# Antibody interface edits against 7,8-dihydroneopterin aldolase

The target was 7,8-dihydroneopterin aldolase from Chloroflexota: MYYNIVKKNKVDTIIIEEIELFCIVGVNQWERETPQRILVDLLLETDLSSSIKTDKIANTVNYRDIVKKVSRLVKNSNYKLIESLAGKLADECLGEPLVTGVTVTLKKPGAVRFSKSVGVKIHREK

The starting antibody Fv, numbered sequentially along each chain: VH: QVQLVQSGAEVKKPGSSVKVSCKVSGGNFKAYTANWVRQAPGQGLEWMGRIVLFDGTTNYAQKFQGRVTITADESTSTAYMELSSLRSEDTAVYYCAREHLQEEDVIWGQGTMVTVSS VL: DIQMTQSPSSLSASVGDRVTITCQASQDIIPFYNWYQHKPGKAPNLLISDLAGDITGVPSRFSGSGSGTHFTFTISSLQPEDIATYYCQHVGFSYTFTFGQGTKLEIK

Every structure and binding outcome described here was predicted by computation rather than measured.

## CDR-L1, CDR-L2 and CDR-H2

The first mutant carried light P31K, at a CDR-L1 proline whose backbone hydrogen-bonded to target R64. Predicted affinity decreased sharply, and the antibody could no longer be placed reliably on the target. The proline may have held the loop in shape, or the lysine may have been repelled by the arginine.

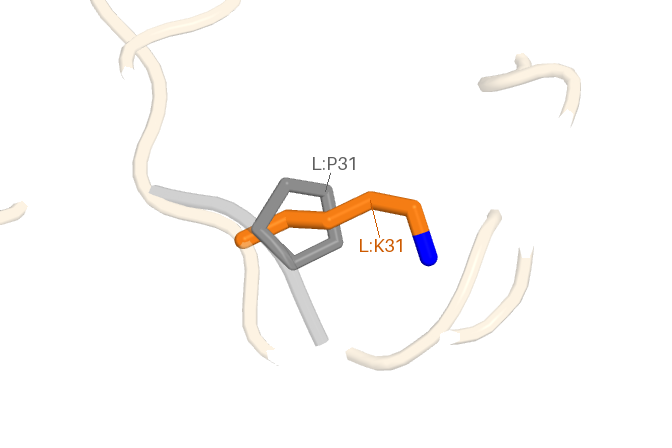
Light P31K is shown with the old side chain gray and the new one orange; target residues are blue in close-ups, though none is near enough to draw here. Throughout, dashed lines are the polar contacts of just the one model drawn; the description keeps to bonds found in a majority of the models.

Light D50N replaced a CDR-L2 aspartate that formed salt bridges with target R64 and K68. Predicted affinity decreased relative to the starting design. The asparagine made a backbone hydrogen bond to target R72, and light D28 picked up a salt bridge to target R64, but both original bridges were gone. A neutral amide probably could not stand in for a negative charge between two basic residues.

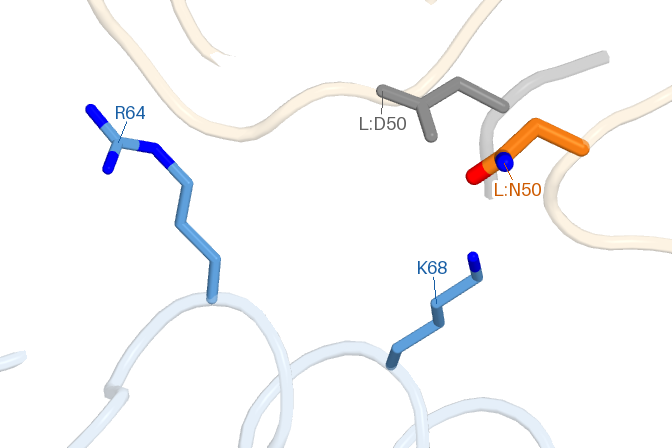
Light D50N is shown with target R64 and K68.

Heavy V52S and light I30A came together. The valine had rested against target F22 and R37, and the isoleucine against target Y63 and R64. The result was a large decrease in predicted affinity, with no dependable model of the complex. Shrinking two hydrophobic side chains likely removed useful packing, though the loss could not be assigned to either edit.

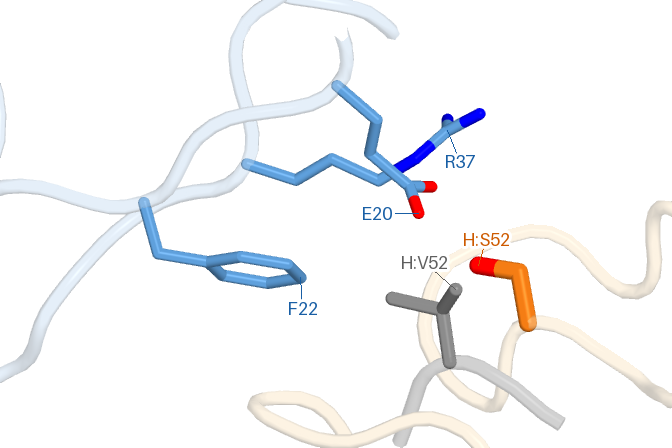
Heavy V52S appears beside target E20, F22 and R37.

Light L51E put an acid in place of a CDR-L2 leucine that lay against target K68. This decreased predicted affinity. The glutamate made a backbone hydrogen bond to target R72 but no salt bridge, and light F32 lost its contact with target R64. Despite the positive charges nearby, this position seemed better served by nonpolar contact with the lysine.

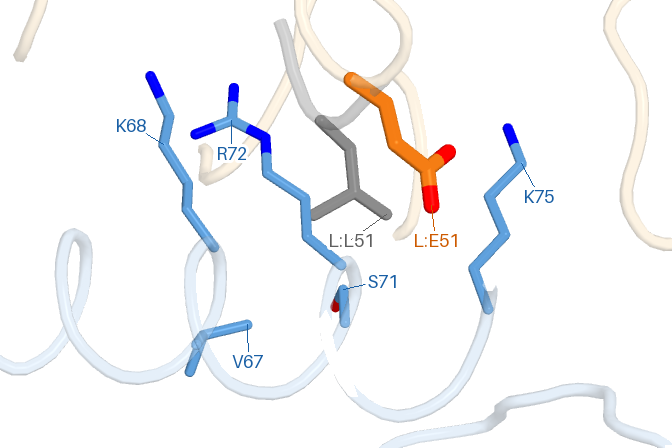
Light L51E is drawn with target V67, K68, S71, R72 and K75.

Heavy F54A removed a CDR-H2 ring that touched target W30 and Q36. Predicted affinity was essentially unchanged, and the starting design remained the best design so far. The alanine had no lasting target contact, and heavy V52 and T57 each lost some packing. The ring apparently contributed less than its contacts suggested.

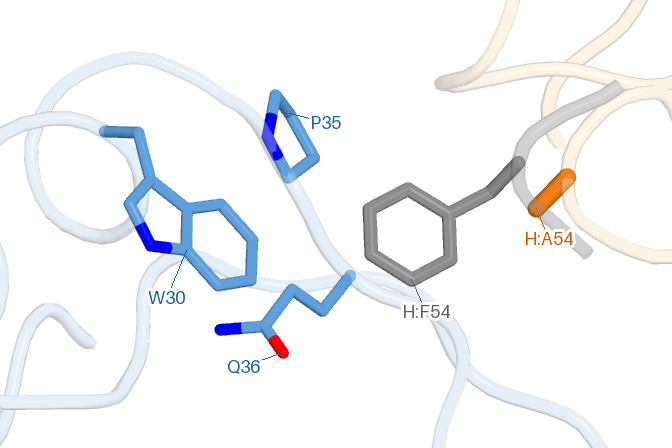
Heavy F54A is shown with target W30, P35 and Q36.

## CDR-L3 and the heavy-chain loops

Light F93S changed a CDR-L3 phenylalanine that only grazed target V67. Predicted affinity increased, making this mutant the best design so far and the base for the next edits. The serine made no consistent target contact, so the contacts did not explain the gain. One possibility was that a bulky ring with little to pack against had hindered the loop's fit.

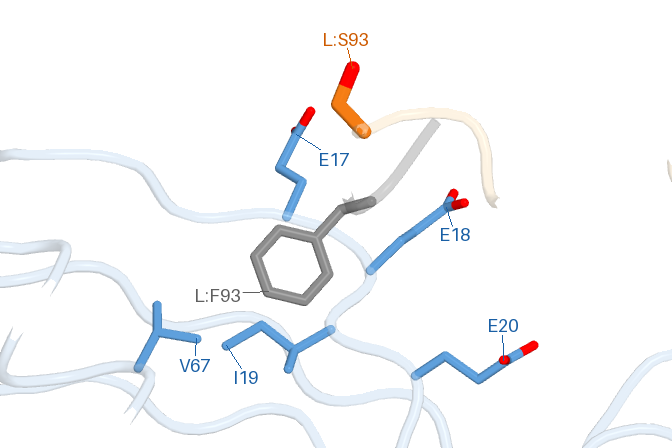
Light F93S appears with target E17, E18, I19, E20 and V67.

The next mutant paired heavy K30S with heavy R50N. The lysine had brushed target T34, while the arginine formed a salt bridge with target E20 and sat near the like charge of target R37. Together the edits decreased predicted affinity. The serine still brushed target T34, but the asparagine found no stable partner, the antibody shifted, and heavy N28 lost its hydrogen bond to target T34. Losing the salt bridge may have outweighed any relief from repulsion, although neither edit was tested alone.

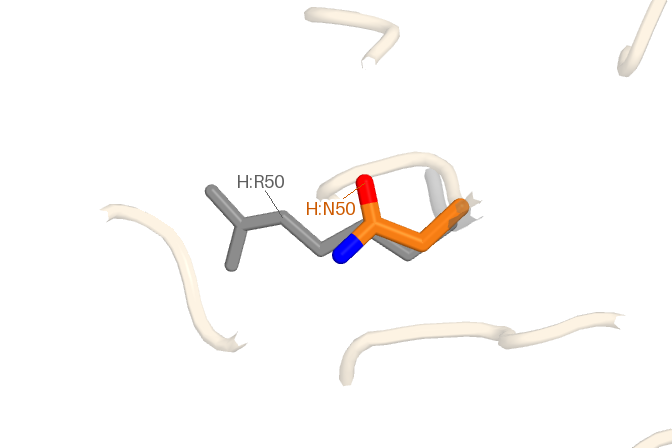
Heavy R50N is shown with the old binder laid onto the new pose and no target residue near enough to draw.

Heavy E103D shortened a CDR-H3 acid that had only marginal contact with target K75. Predicted affinity stayed about level, and the edit was not kept. The aspartate touched that lysine just as lightly, suggesting that the length of this acid mattered little.

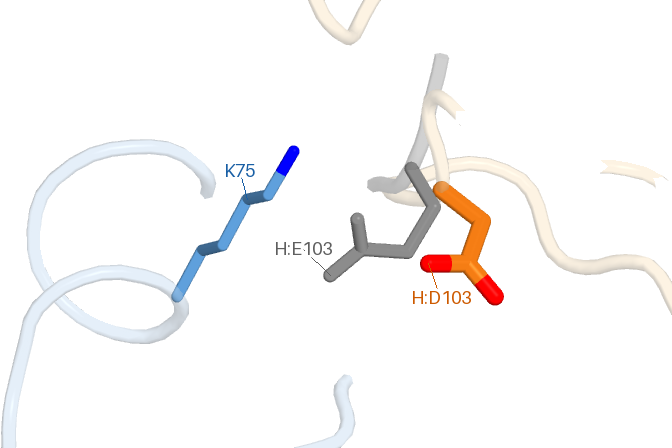
Heavy E103D is drawn beside target K75.

## Heavy position 102 and the contacts around target E20 and R37

Heavy Q102Y was combined with light Y95N. The CDR-H3 glutamine had packed against target L21 and K75, hydrogen-bonded to the backbone of target F22 and S71, and used its own backbone to bond to target K75. The CDR-L3 tyrosine had lain against target E20 and hydrogen-bonded to the backbone of target E18. Predicted affinity decreased steeply, and no trustworthy binding arrangement emerged. A rigid ring may have been too bulky at heavy 102, or asparagine too short at light 95, or both.

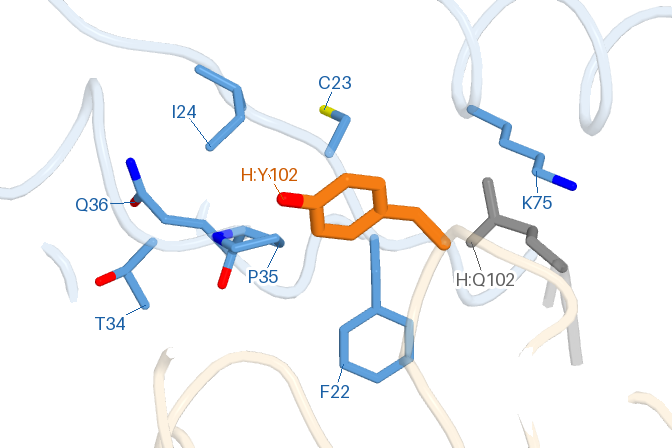
Heavy Q102Y is laid onto the earlier design's pose, with target F22, C23, I24, T34, P35, Q36 and K75.

Heavy Q102L replaced the same glutamine, alongside heavy T57V at a CDR-H2 threonine that by then only skimmed target R37. Predicted affinity increased, and both edits joined light F93S in the best design so far. In a shifted pose, the leucine packed against target F22, C23, I24, P35 and K75 while keeping the backbone hydrogen bond to that lysine. The valine settled against target R37, and heavy L101 gained contact with target F22 and P35. Better burial of this largely nonpolar patch probably outweighed the lost polar contacts, including the bridge from heavy R50 to target E20. The two edits' contributions could not be separated.

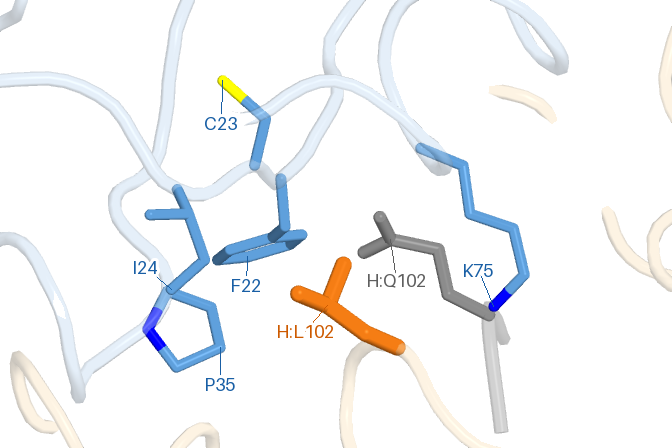
Heavy Q102L is shown with target F22, C23, I24, P35 and K75, the old binder laid onto the new pose.

Heavy D55Q and light Y95D followed. The CDR-H2 aspartate had formed a salt bridge with target R37, and the tyrosine now rested on target E20 and F22. A decrease in predicted affinity resulted. The glutamine only glanced off target F22 and R37, the new aspartate held no persistent contact, and heavy V57 came away from target R37. The lost bridge, the missing ring and repulsion from target E20 were all plausible causes.

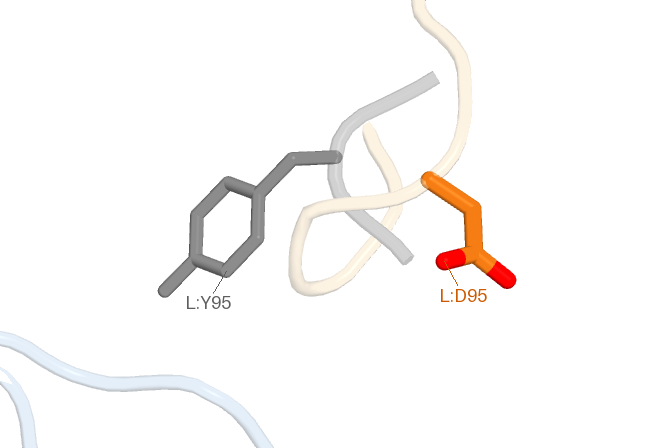
Light Y95D is shown with the old binder laid onto the new pose and no target residue within drawing range.

## Heavy-chain residues around target P35

Heavy L101S was paired with light S93G. The CDR-H3 leucine had packed against target F22 and P35, whereas the light-chain serine scarcely reached target E20. Predicted affinity decreased. The pose moved, heavy S101 lay against target L21 and F22, and the glycine had no regular contact. Heavy L102 also lost its packing on target F22, I24 and P35. That suggested disruption of the hydrophobic patch, though extra flexibility from the glycine could have contributed.

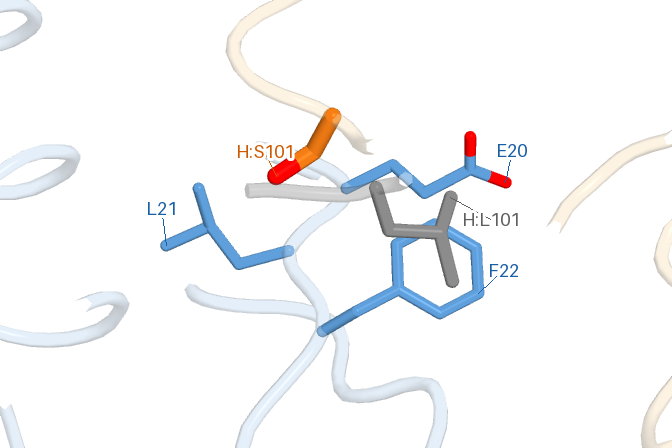
Heavy L101S appears with target E20, L21 and F22, the old binder laid onto the new pose.

Heavy L101E changed only that leucine on target F22 and P35. Here too, predicted affinity decreased. The glutamate made just a faint contact with target K75, and heavy L102 lost target F22 and I24. Heavy Y32 and T33 gained contact with target F22, evidently without making up the difference. A charged side chain was probably a poor match for this nonpolar surface.

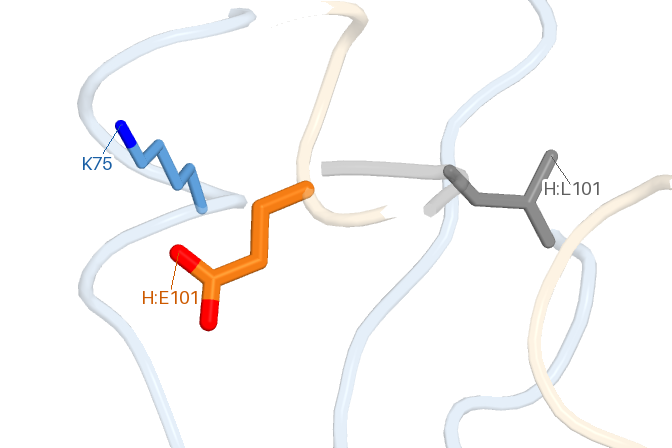
Heavy L101E is drawn with target K75, the old binder laid onto the new pose.

Heavy L101M swapped the same leucine for a longer, unbranched side chain. Predicted affinity increased, and this mutant became the best design so far. The methionine kept target F22 and P35 and also reached target Q36. Heavy R50 regained its salt bridge to target E20, while heavy V52 and F54 packed against target R37 and Q36, respectively. A flexible hydrophobic residue likely covered the patch while letting CDR-H2 fit more closely.

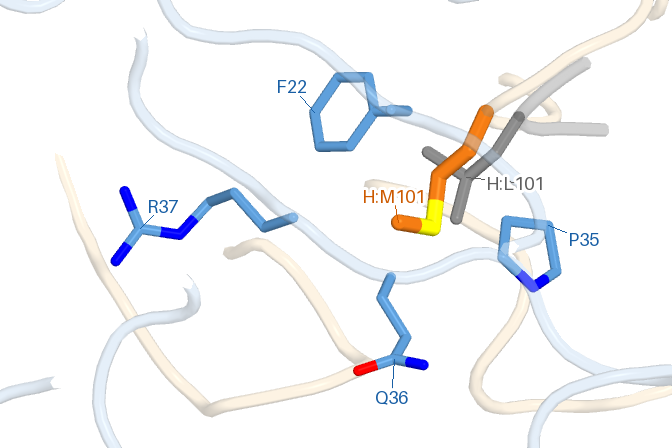
Heavy L101M is shown with target F22, P35, Q36 and R37.

Heavy A31Y enlarged a CDR-H1 alanine that sat against target P35. Predicted affinity decreased, so the alanine stayed. The tyrosine contacted target E33, T34 and P35 and hydrogen-bonded to the backbone of target E33, but heavy N28 lost its hydrogen bond to target T34. The contacts did not clearly explain the decrease, although the ring may have crowded its own loop.

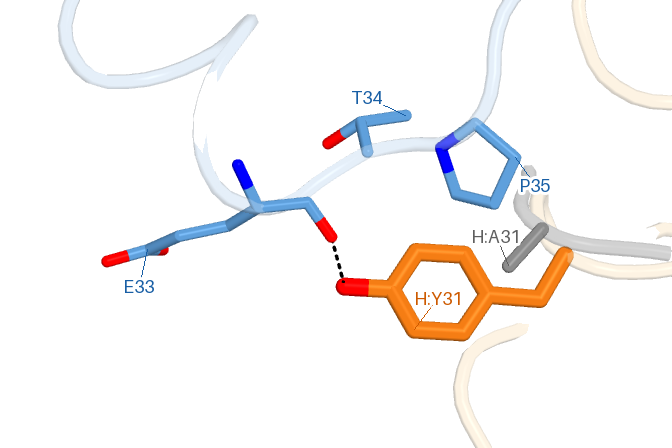
Heavy A31Y appears beside target E33, T34 and P35.

## The interface as a whole

The best design overall carried light F93S and heavy T57V, Q102L and L101M. Its predicted affinity had increased greatly over the start, and its interface was modelled with confidence.

Its sequence: VH: QVQLVQSGAEVKKPGSSVKVSCKVSGGNFKAYTANWVRQAPGQGLEWMGRIVLFDGVTNYAQKFQGRVTITADESTSTAYMELSSLRSEDTAVYYCAREHMLEEDVIWGQGTMVTVSS VL: DIQMTQSPSSLSASVGDRVTITCQASQDIIPFYNWYQHKPGKAPNLLISDLAGDITGVPSRFSGSGSGTHFTFTISSLQPEDIATYYCQHVGSSYTFTFGQGTKLEIK

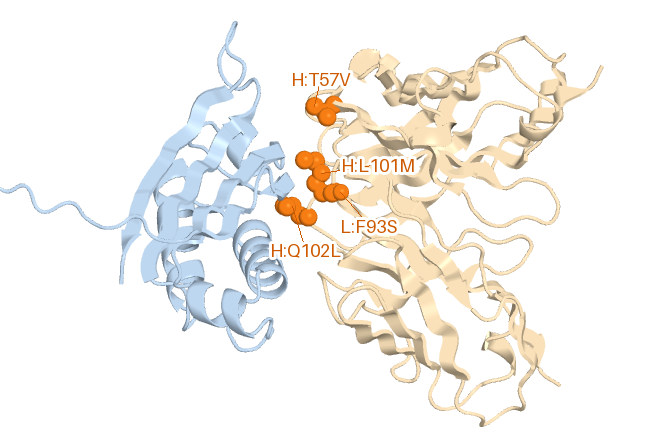
The whole final complex is shown with the target pale blue, the binder pale orange and the side chains that differ from the start as orange spheres.

The predictions favored nonpolar side chains over target F22 and P35: methionine at heavy 101 and leucine at heavy 102, supported by valines at heavy 52 and 57 against target R37. Around that patch they favored complementary charges, with heavy R50 facing target E20, heavy D55 facing target R37, and light D50 between target R64 and K68. Only the last of those pairings was tested by a single edit, and a further bridge from heavy E104 to target K75 was never probed.

They also favored keeping light P31 and L51 and, on evidence from paired edits, light I30 and Y95. Small residues were preferred to rings at heavy 31 and light 93, while heavy F54A and E103D made little difference. The changes to avoid, by these predictions, were an acid in place of hydrophobic packing, a neutral amide at light 50, lysine at light 31, and an aromatic ring at heavy 31, even though that ring added contacts.